How a nanobody meets a DUF302 domain: a walk through the edits

The target today is a bacterial DUF302 domain-containing protein, and the sequence shown may be one domain of it. The binder is a nanobody, a single antibody domain that reaches its target mostly through three loops, CDR1, CDR2 and CDR3. Everything here is computed, not measured: the structures are predicted, and each effect on binding is read from how a structure prediction model rates the interface. Residues are numbered sequentially along each chain.

The target sequence: MRYGRTITLDGPFEHVQRDVRQALADQGFGVLTEIDVQATLKAKLDQDIEPYLILGACNPPLAHRALGVDRSVGLLLPCNVVVRGDGDRVIVEVIDPDTMVTLTGLDAMAPVAEEAGRRLDAALGSLVGPRHGAREK

The starting nanobody: QVQLVESGGGLVQSGDSLRLSCTASGRTFGIKYRGWYRQAPGKRRELVADISSRGYPLYADSVKGRFTISRDNTKDTVYLQMNSLKPEDTAVYYCNALDRSNFRNYWGKGTQVTVSS

The predicted pose of the binder on its target:
Amino acid sequence: MRYGRTITLDGPFEHVQRDVRQALADQGFGVLTEIDVQATLKAKLDQDIEPYLILGACNPPLAHRALGVDRSVGLLLPCNVVVRGDGDRVIVEVIDPDTMVTLTGLDAMAPVAEEAGRRLDAALGSLVGPRHGAREK
Amino acid sequence: QVQLVESGGGLVQSGDSLRLSCTASGRTFGIKYRGWYRQAPGKRRELVADISSRGYPLYADSVKGRFTISRDNTKDTVYLQMNSLKPEDTAVYYCNALDRSNFRNYWGKGTQVTVSS
Repeated sequence: MRYGRTITLDGPFEHVQRDVRQALADQGFGVLTEIDVQATLKAKLDQDIEPYLILGACNPPLAHRALGVDRSVGLLLPCNVVVRGDGDRVIVEVIDPDTMVTLTGLDAMAPVAEEAGRRLDAALGSLVGPRHGAREK
Repeated sequence: QVQLVESGGGLVQSGDSLRLSCTASGRTFGIKYRGWYRQAPGKRRELVADISSRGYPLYADSVKGRFTISRDNTKDTVYLQMNSLKPEDTAVYYCNALDRSNFRNYWGKGTQVTVSS
């Protein structure tokens, strides 16, 4: 997809979502907000969906720099990370921080977006491989 | 498959400089980041520096101002210039590449850097 990155991981949903939070923390992103969409849709509409979490991940130095470029960038913050069930697998998706550049039209945002993307890509890379059920053959 | 080969490690004295090289071969399509991690005995592997395909570097705070990462695209080689080395820089240094299309990490075998006081 054009506005994010997607990986698919093996393992129980609760285990994977905790590993996602740790991978983000290792890259300097704390989870400042979260939305349990499954619970919300059940409570509000009596609709059953898969486990679906939206995590608002924030790296404070990067957020501070982004606000220094454009105070309105808060409309695009924090960096959303989606963790959702898919049968016996888990899908993890991360916003592409280059959206901050394309949506604001500000070249000065590019260094912040590049570092955010690098750190988020590293977080996803740390989840792919032996940690989540991948075994060497 | 991407293969990474490091060179340039060694034993030096505090205050000396070293330059590490990492040459990539194989299918490099999709490689977005090339960089260096290090691991000292009893510690976990940590990022030292990396550089994106667009040339944007990132440095660990502990090496900022002392280390410089660069790349030569004509040789598929990434360099780490390490100045003002300290005993705390002693570690095995691993070259790394991250493929953004599948988020696989590729690692070199590592090269030892030892900084004596």

In the starting pose, the nanobody sits on target helices carrying Glu114, Glu115, Arg118 and Asp121, with a strand carrying Arg5 and Ile7 alongside. From CDR1, Tyr33 lies against Arg118 and Asp121 and hydrogen-bonds to Asp121. In CDR2, Asp50 forms a salt bridge with Arg118, Ser52 hydrogen-bonds to Glu114, Tyr56 rests on Glu114, and Leu58 covers Glu115 and Arg118. The backbones of Tyr56 and Pro57 also hydrogen-bond to Arg118. In CDR3, Leu98 and Arg100 touch Asp121, though Arg100 is also near the like-charged Arg5. Phe103 fills a patch made by Arg5, Ile7, Asp121 and Leu124, and Asn105 hydrogen-bonds to the backbone of Gly125. This is our first parent, and each trial is compared with the parent of its moment.

Trial 1 is Tyr33Phe/Phe103Tyr, one hydroxyl removed in CDR1 and one added in CDR3. The result is a predicted loss, so the parent stays. The model gives no dependable placement for either new ring. Phe33 cannot make the side-chain hydrogen bond that Tyr33 makes to Asp121, which may be part of the cost, but the pair doesn't tell us what Tyr103 does alone.

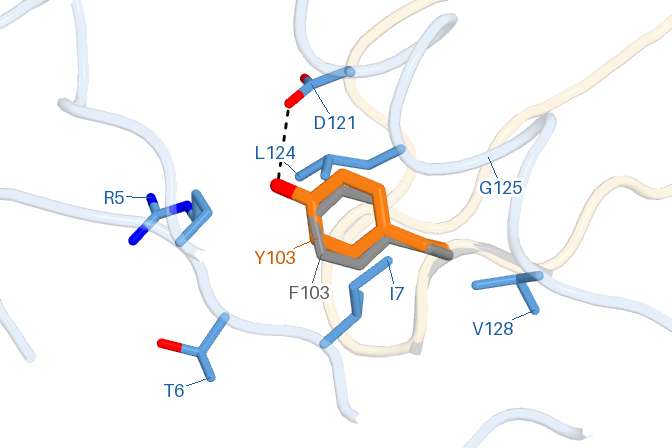
Phe103Tyr in CDR3, with the old side chain gray, the new one orange and target residues including Ile7, Asp121 and Leu124 blue. The close-ups each come from a single predicted structure, whose polar contacts are dashed; the discussion ignores those that don't recur across predictions.

Trial 2 is Tyr56Phe/Phe103His, in CDR2 and CDR3. It brings a large predicted loss, and the parent is kept. Tyr56 had rested on Glu114 and Phe103 on the patch around Ile7 and Leu124; neither replacement settles into a trustworthy position. Histidine is smaller and more polar than phenylalanine, so it probably suits that partly greasy patch less well, though the Tyr56 edit may share the blame.

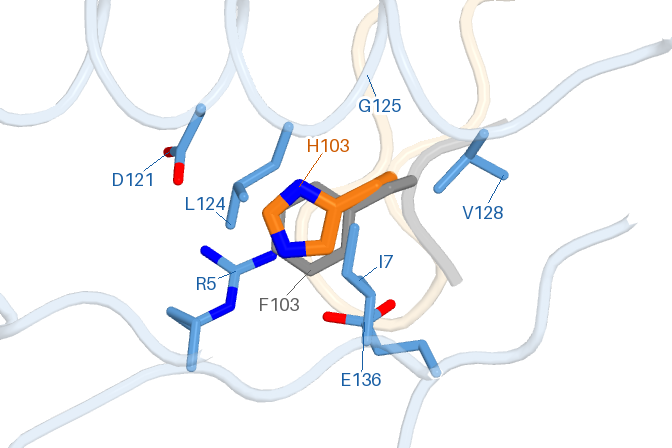
Phe103His in CDR3, drawn with target residues including Ile7, Asp121 and Leu124.

Trial 3 is Tyr56Gln/Pro57Asp, two neighbors in CDR2. It is a predicted loss, and we stay with the parent. Gln56 still touches Glu114, and both backbones keep their hydrogen bonds to Arg118. What disappears is the hydrogen bond from Ser52 to Glu114. A new negative charge near acidic Glu114 may be unwelcome, but the two edits can't be separated.

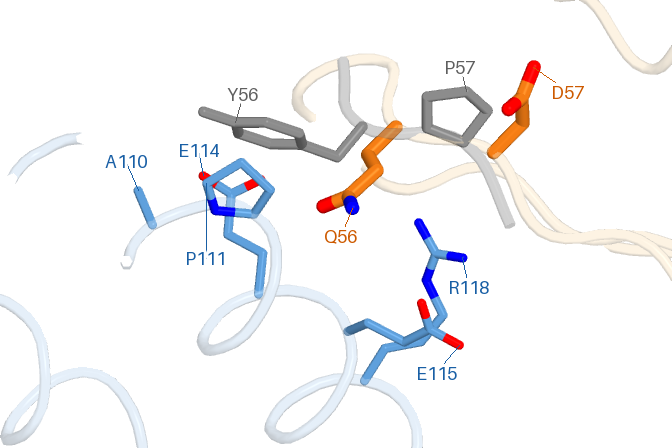
Tyr56Gln and Pro57Asp in CDR2, with target residues including Glu114 and Arg118.

Trial 4 is Arg54Lys/Phe103Tyr, in CDR2 and CDR3. This one is a predicted gain, and the double variant becomes the parent. Residue 54 had only a slight contact with the target's Asp98 and Glu114, and as lysine it holds none steadily. Tyr103 stays on Ile7, Asp121 and Leu124, reaches Gly125 and Val128, and hydrogen-bonds to Asp121. Arg100 now also lies against Arg5. A ring with a polar end plausibly suits a patch that mixes greasy residues with an acid, although the edits arrived together.

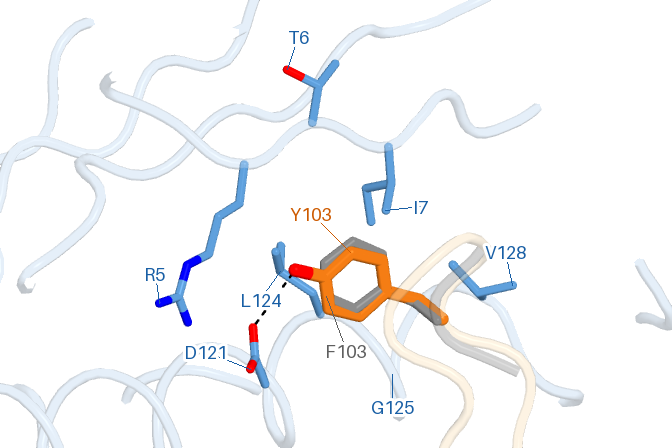
Phe103Tyr in CDR3, with target residues including Ile7, Asp121 and Leu124.

Trial 5 is Lys32Arg/Leu58Ala, in CDR1 and CDR2. There is essentially no predicted change, so the parent stays. Residue 32 has no lasting contact either way. Ala58 still touches Arg118 but gives up Glu115, as expected of a shorter side chain. The salt bridge from the binder's Arg44 to the target's Asp26 and the Pro57 backbone hydrogen bond also vanish. The contacts don't show why so many losses cost so little.

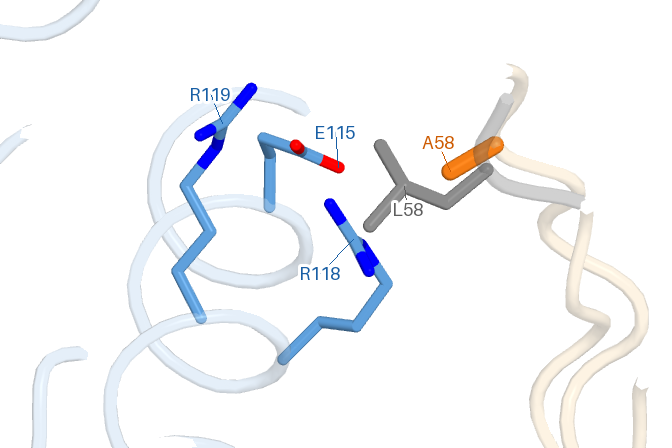
Leu58Ala in CDR2, with target residues Glu115, Arg118 and Arg119.

Trial 6 is Tyr33Lys/Asn102Phe, in CDR1 and CDR3. The predicted loss is large, and the parent holds its place. Tyr33 had its ring on Arg118 and Asp121; Asn102 only grazed Val128. Neither new residue is placed with confidence. Lysine brings a positive charge toward Arg118 and gives up the aromatic ring, a likely handicap, but Phe102 may contribute too.

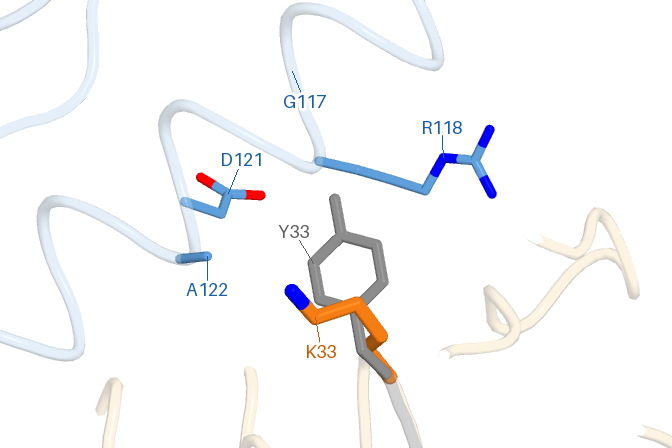
Tyr33Lys in CDR1, laid onto the earlier design's pose, with target residues including Arg118 and Asp121.

Trial 7 is Leu58Ala/Asn102Thr, in CDR2 and CDR3. It gives a predicted loss, leaving the parent unchanged. Ala58 again keeps Arg118 and drops Glu115, while Thr102 grazes Val128 much as asparagine did. The Pro57 backbone hydrogen bond and the contact of Arg100 with Arg5 go as well. The smaller side chain at 58 probably covers less of the target, yet the same edit was close to neutral in trial 5, so its own cost remains uncertain.

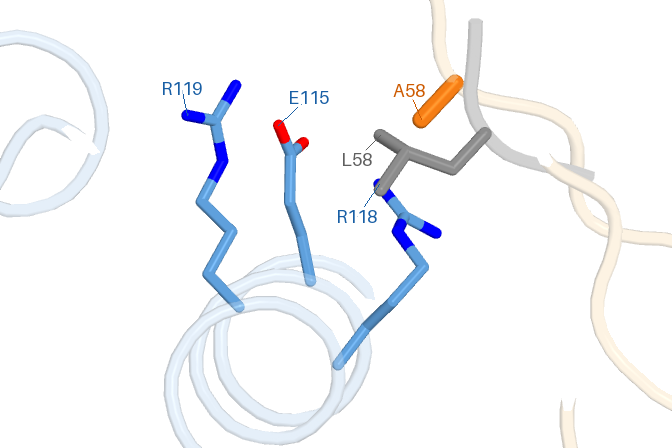
Leu58Ala in CDR2, with target residues Glu115, Arg118 and Arg119.

Trial 8 is Asp50Gly/Leu98Ser, in CDR2 and CDR3. This is a large predicted loss, and the parent remains. In this parent's pose Asp50 only lightly meets Arg118, while Leu98 rests on Asp121. Neither replacement has a reliable pose. Glycine removes the acid that can pair with Arg118, and serine is smaller and more polar than leucine; either change could matter.

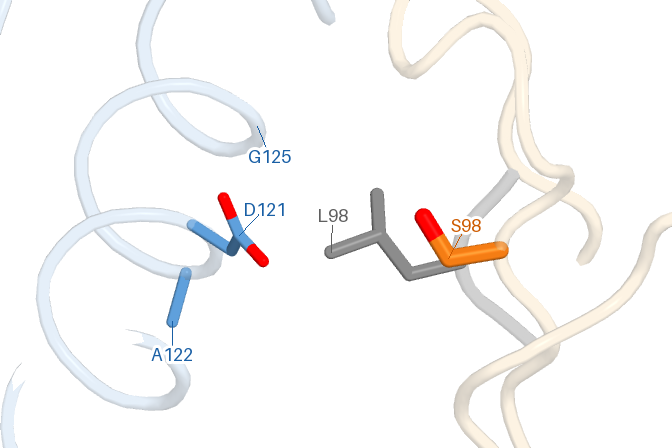
Leu98Ser in CDR3, laid onto the earlier design's pose, with target residues Asp121, Ala122 and Gly125.

Trial 9 is Phe29Ser/Pro57Ile, in CDR1 and CDR2. It is a predicted gain, and both edits carry forward. Residue 29 has no steady contact before or after. Ile57 loses the backbone hydrogen bond to Arg118 that Pro57 had, and Tyr56 loses its own. The contacts therefore argue against the gain rather than for it, and its source stays open.

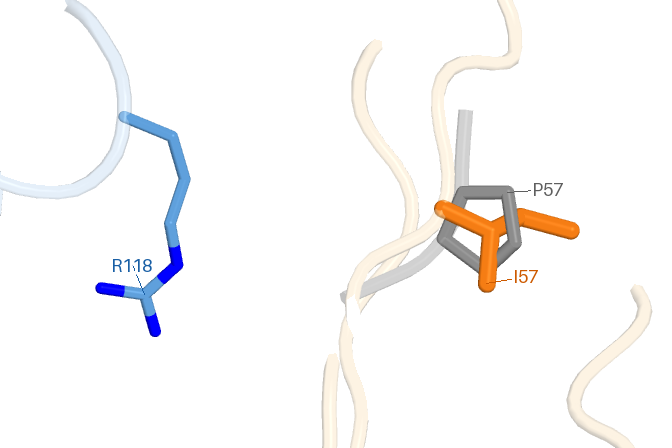
Pro57Ile in CDR2, with target residue Arg118.

Trial 10 is Lys54Arg/Arg104Ser, in CDR2 and CDR3. The outcome is a predicted loss, so the parent stands. Arg54 touches Glu114 as lightly as Lys54 did. Arg104 had slight contacts with Val128 and Glu136, and Ser104 has none that last. Losing a positive charge near Glu136 may hurt, but the evidence is thin.

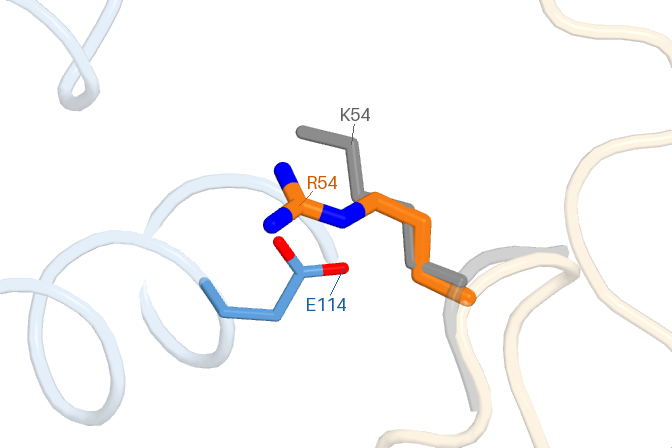
Lys54Arg in CDR2, with target residue Glu114.

Trial 11 is Asp50Tyr/Asn102Ile, in CDR2 and CDR3. We see a large predicted loss and keep the parent. Here Asp50 forms its salt bridge with Arg118, and tyrosine has no negative charge to replace it. That is a likely reason, although Ile102 changes too and neither new side chain is confidently positioned.

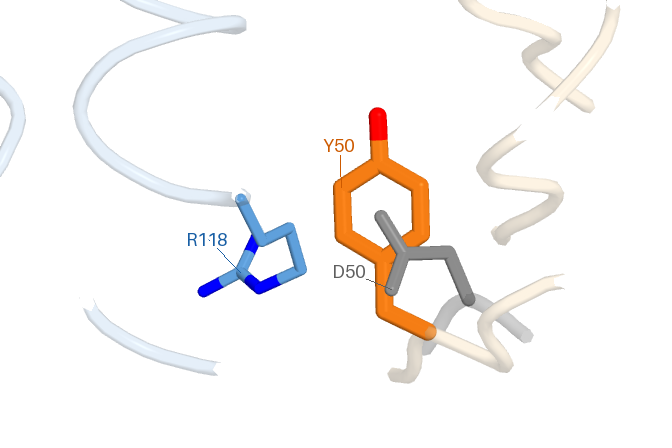
Asp50Tyr in CDR2, with target residue Arg118.

Trial 12 is Lys54Ser/Arg100His, in CDR2 and CDR3. Again the predicted loss is large, and the parent is retained. Ser54 still brushes Glu114. Arg100 had touched Arg5 and Asp121 and formed a salt bridge with Asp121; His100 keeps only a hydrogen bond to Asp121. Meanwhile the binder's Lys32 comes near like-charged Arg5, and Tyr103 leaves Gly125. The weakened charge pairing at 100 is a plausible cause, with Ser54 as a possible partner in it.

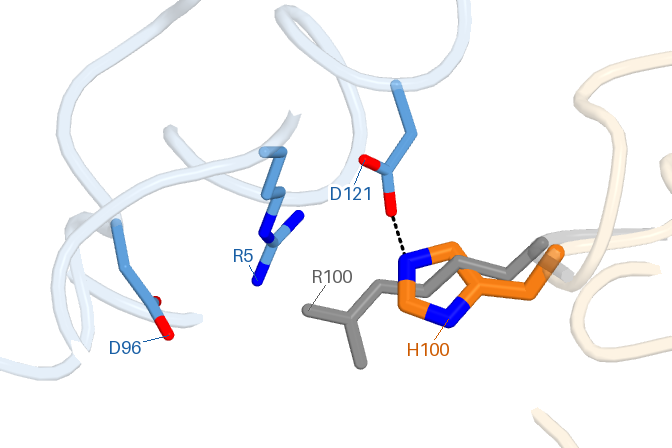
Arg100His in CDR3, with target residues Arg5, Asp96 and Asp121.

Trial 13 is Lys32Arg/Ser53Thr, in CDR1 and CDR2. It yields a predicted gain, and the pair joins the parent. Arg32 now forms a salt bridge with Glu114, where Lys32 had no steady contact; Thr53, like Ser53, has none. The new charge pair may help, but arginine made no such contact in trial 5, so its benefit seems to depend on the surrounding design.

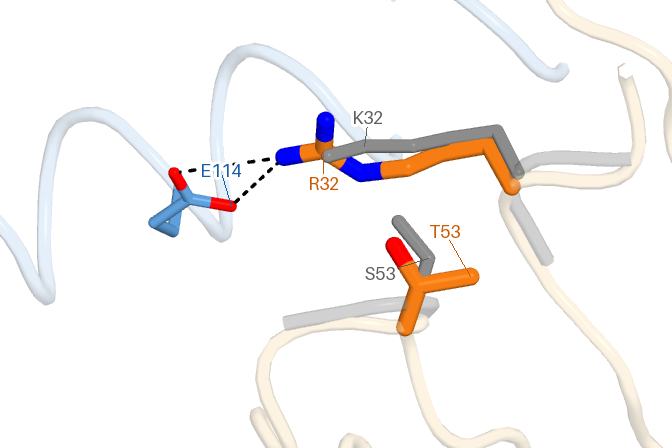
Lys32Arg in CDR1 and Ser53Thr in CDR2, with target residue Glu114.

Trial 14 is Asp50Trp/Leu98Lys, in CDR2 and CDR3. It means a large predicted loss, with the parent kept. Asp50 had its salt bridge with Arg118, and Leu98 its contact with Asp121. Neither newcomer finds a clear position. Tryptophan is bulky and uncharged, so it can't replace the acid opposite Arg118, though Lys98 may add to the damage.

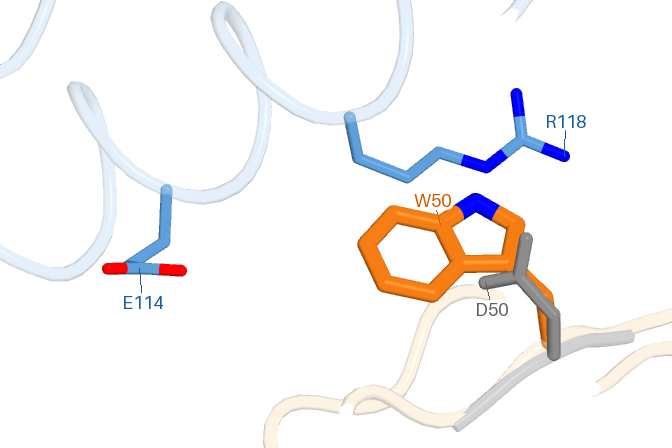
Asp50Trp in CDR2, laid onto the earlier design's pose, with target residues Glu114 and Arg118.

Trial 15 is Tyr33Arg/Leu98Ala, in CDR1 and CDR3. A large predicted loss follows, and the parent doesn't move. Both original side chains touch Asp121, and Tyr33 also covers Arg118. The variant's pose is unreliable at both places. Arg33 would put like charge near Arg118, and Ala98 offers less surface; the trial can't rank the two.

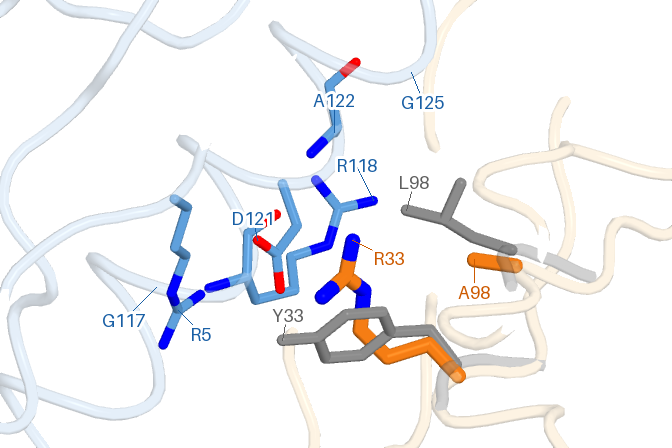
Tyr33Arg in CDR1 and Leu98Ala in CDR3, laid onto the earlier design's pose, with target residues including Arg118 and Asp121.

Trial 16 is Tyr33Asp/Tyr56Phe, in CDR1 and CDR2. The predicted loss is large once more, and the parent survives. Tyr33 gives up its ring and brings a negative charge toward Asp121, a probable clash of like charges. Phe56 loses the hydroxyl beside Glu114. Neither is placed convincingly, so the shares are unknown.

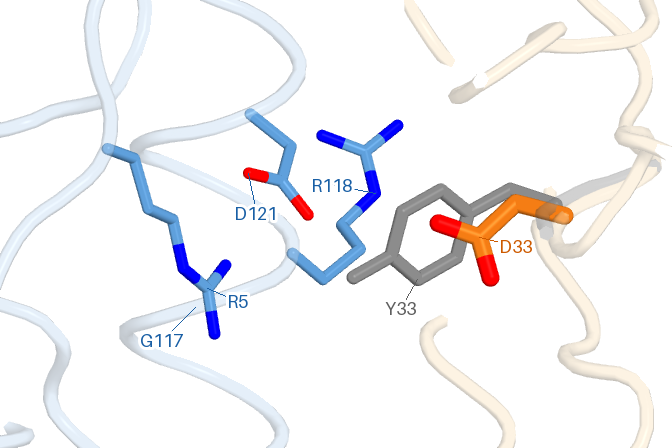
Tyr33Asp in CDR1, laid onto the earlier design's pose, with target residues including Arg118 and Asp121.

Trial 17 is Tyr33Ser/Arg100Lys, in CDR1 and CDR3. This too is a large predicted loss, and the parent stays. Serine is too small to cover Arg118 and Asp121 as tyrosine does. Lys100 keeps the positive charge of Arg100, so charge alone doesn't explain the result. No firm pose emerges for either one.

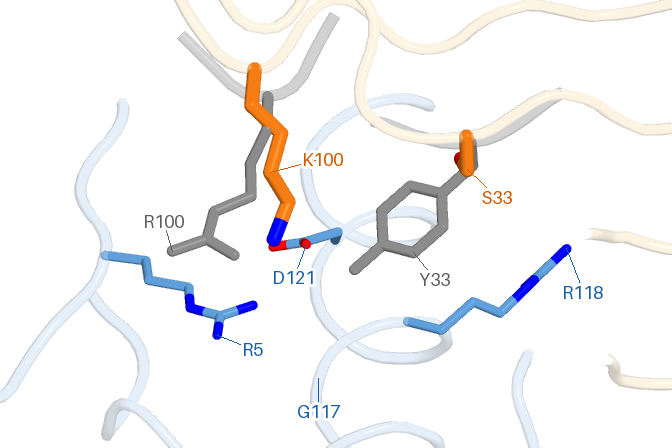
Tyr33Ser in CDR1 and Arg100Lys in CDR3, laid onto the earlier design's pose, with target residues including Arg5, Arg118 and Asp121.

The overall best is therefore the parent set in trial 13. It carries Phe29Ser, Lys32Arg, Ser53Thr, Arg54Lys, Pro57Ile and Phe103Tyr, and shows a large predicted gain over the start, with moderate confidence in its interface.

The final nanobody: QVQLVESGGGLVQSGDSLRLSCTASGRTSGIRYRGWYRQAPGKRRELVADISTKGYILYADSVKGRFTISRDNTKDTVYLQMNSLKPEDTAVYYCNALDRSNYRNYWGKGTQVTVSS

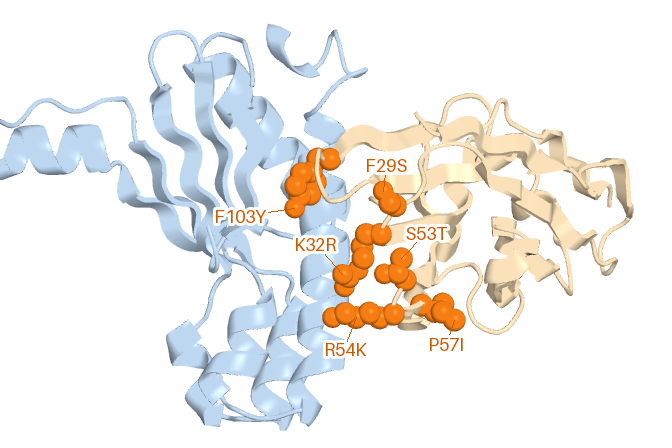
The whole final complex, with the target pale blue, the binder pale orange and the side chains that differ from the start as orange spheres.

So what does this target want from a binder? The predictions favor an aromatic ring with a hydroxyl at 33, over Arg118 and Asp121: phenylalanine, lysine, arginine, aspartate and serine all came with losses, each alongside another edit. They favor an acid at 50 facing Arg118; glycine, tyrosine and tryptophan all came with large losses. At 98 they favor leucine against Asp121, over serine, lysine or alanine, though its partners were always at 50 or 33, sensitive positions themselves.

At 100, arginine beside Asp121 looks preferable to histidine or lysine. At 103, tyrosine suits the patch of Ile7, Asp121 and Leu124, with the caution that it lost alongside Tyr33Phe and gained alongside Arg54Lys. At 56, keep tyrosine on Glu114, since phenylalanine and glutamine both came with losses. Leucine at 58 is the safer choice, but alanine ranged from neutral to a loss.

Around Glu114, positive side chains are reasonable: Arg32 and Lys54 both form salt bridges with it in the final model. Position 57 tolerates isoleucine, for reasons the contacts don't reveal. Above all, avoid stripping the acid from 50 or the ring from 33, and avoid matching the target's charges with like ones. Because every trial paired two edits, these remain leanings from predictions, and whether the design binds is still unknown.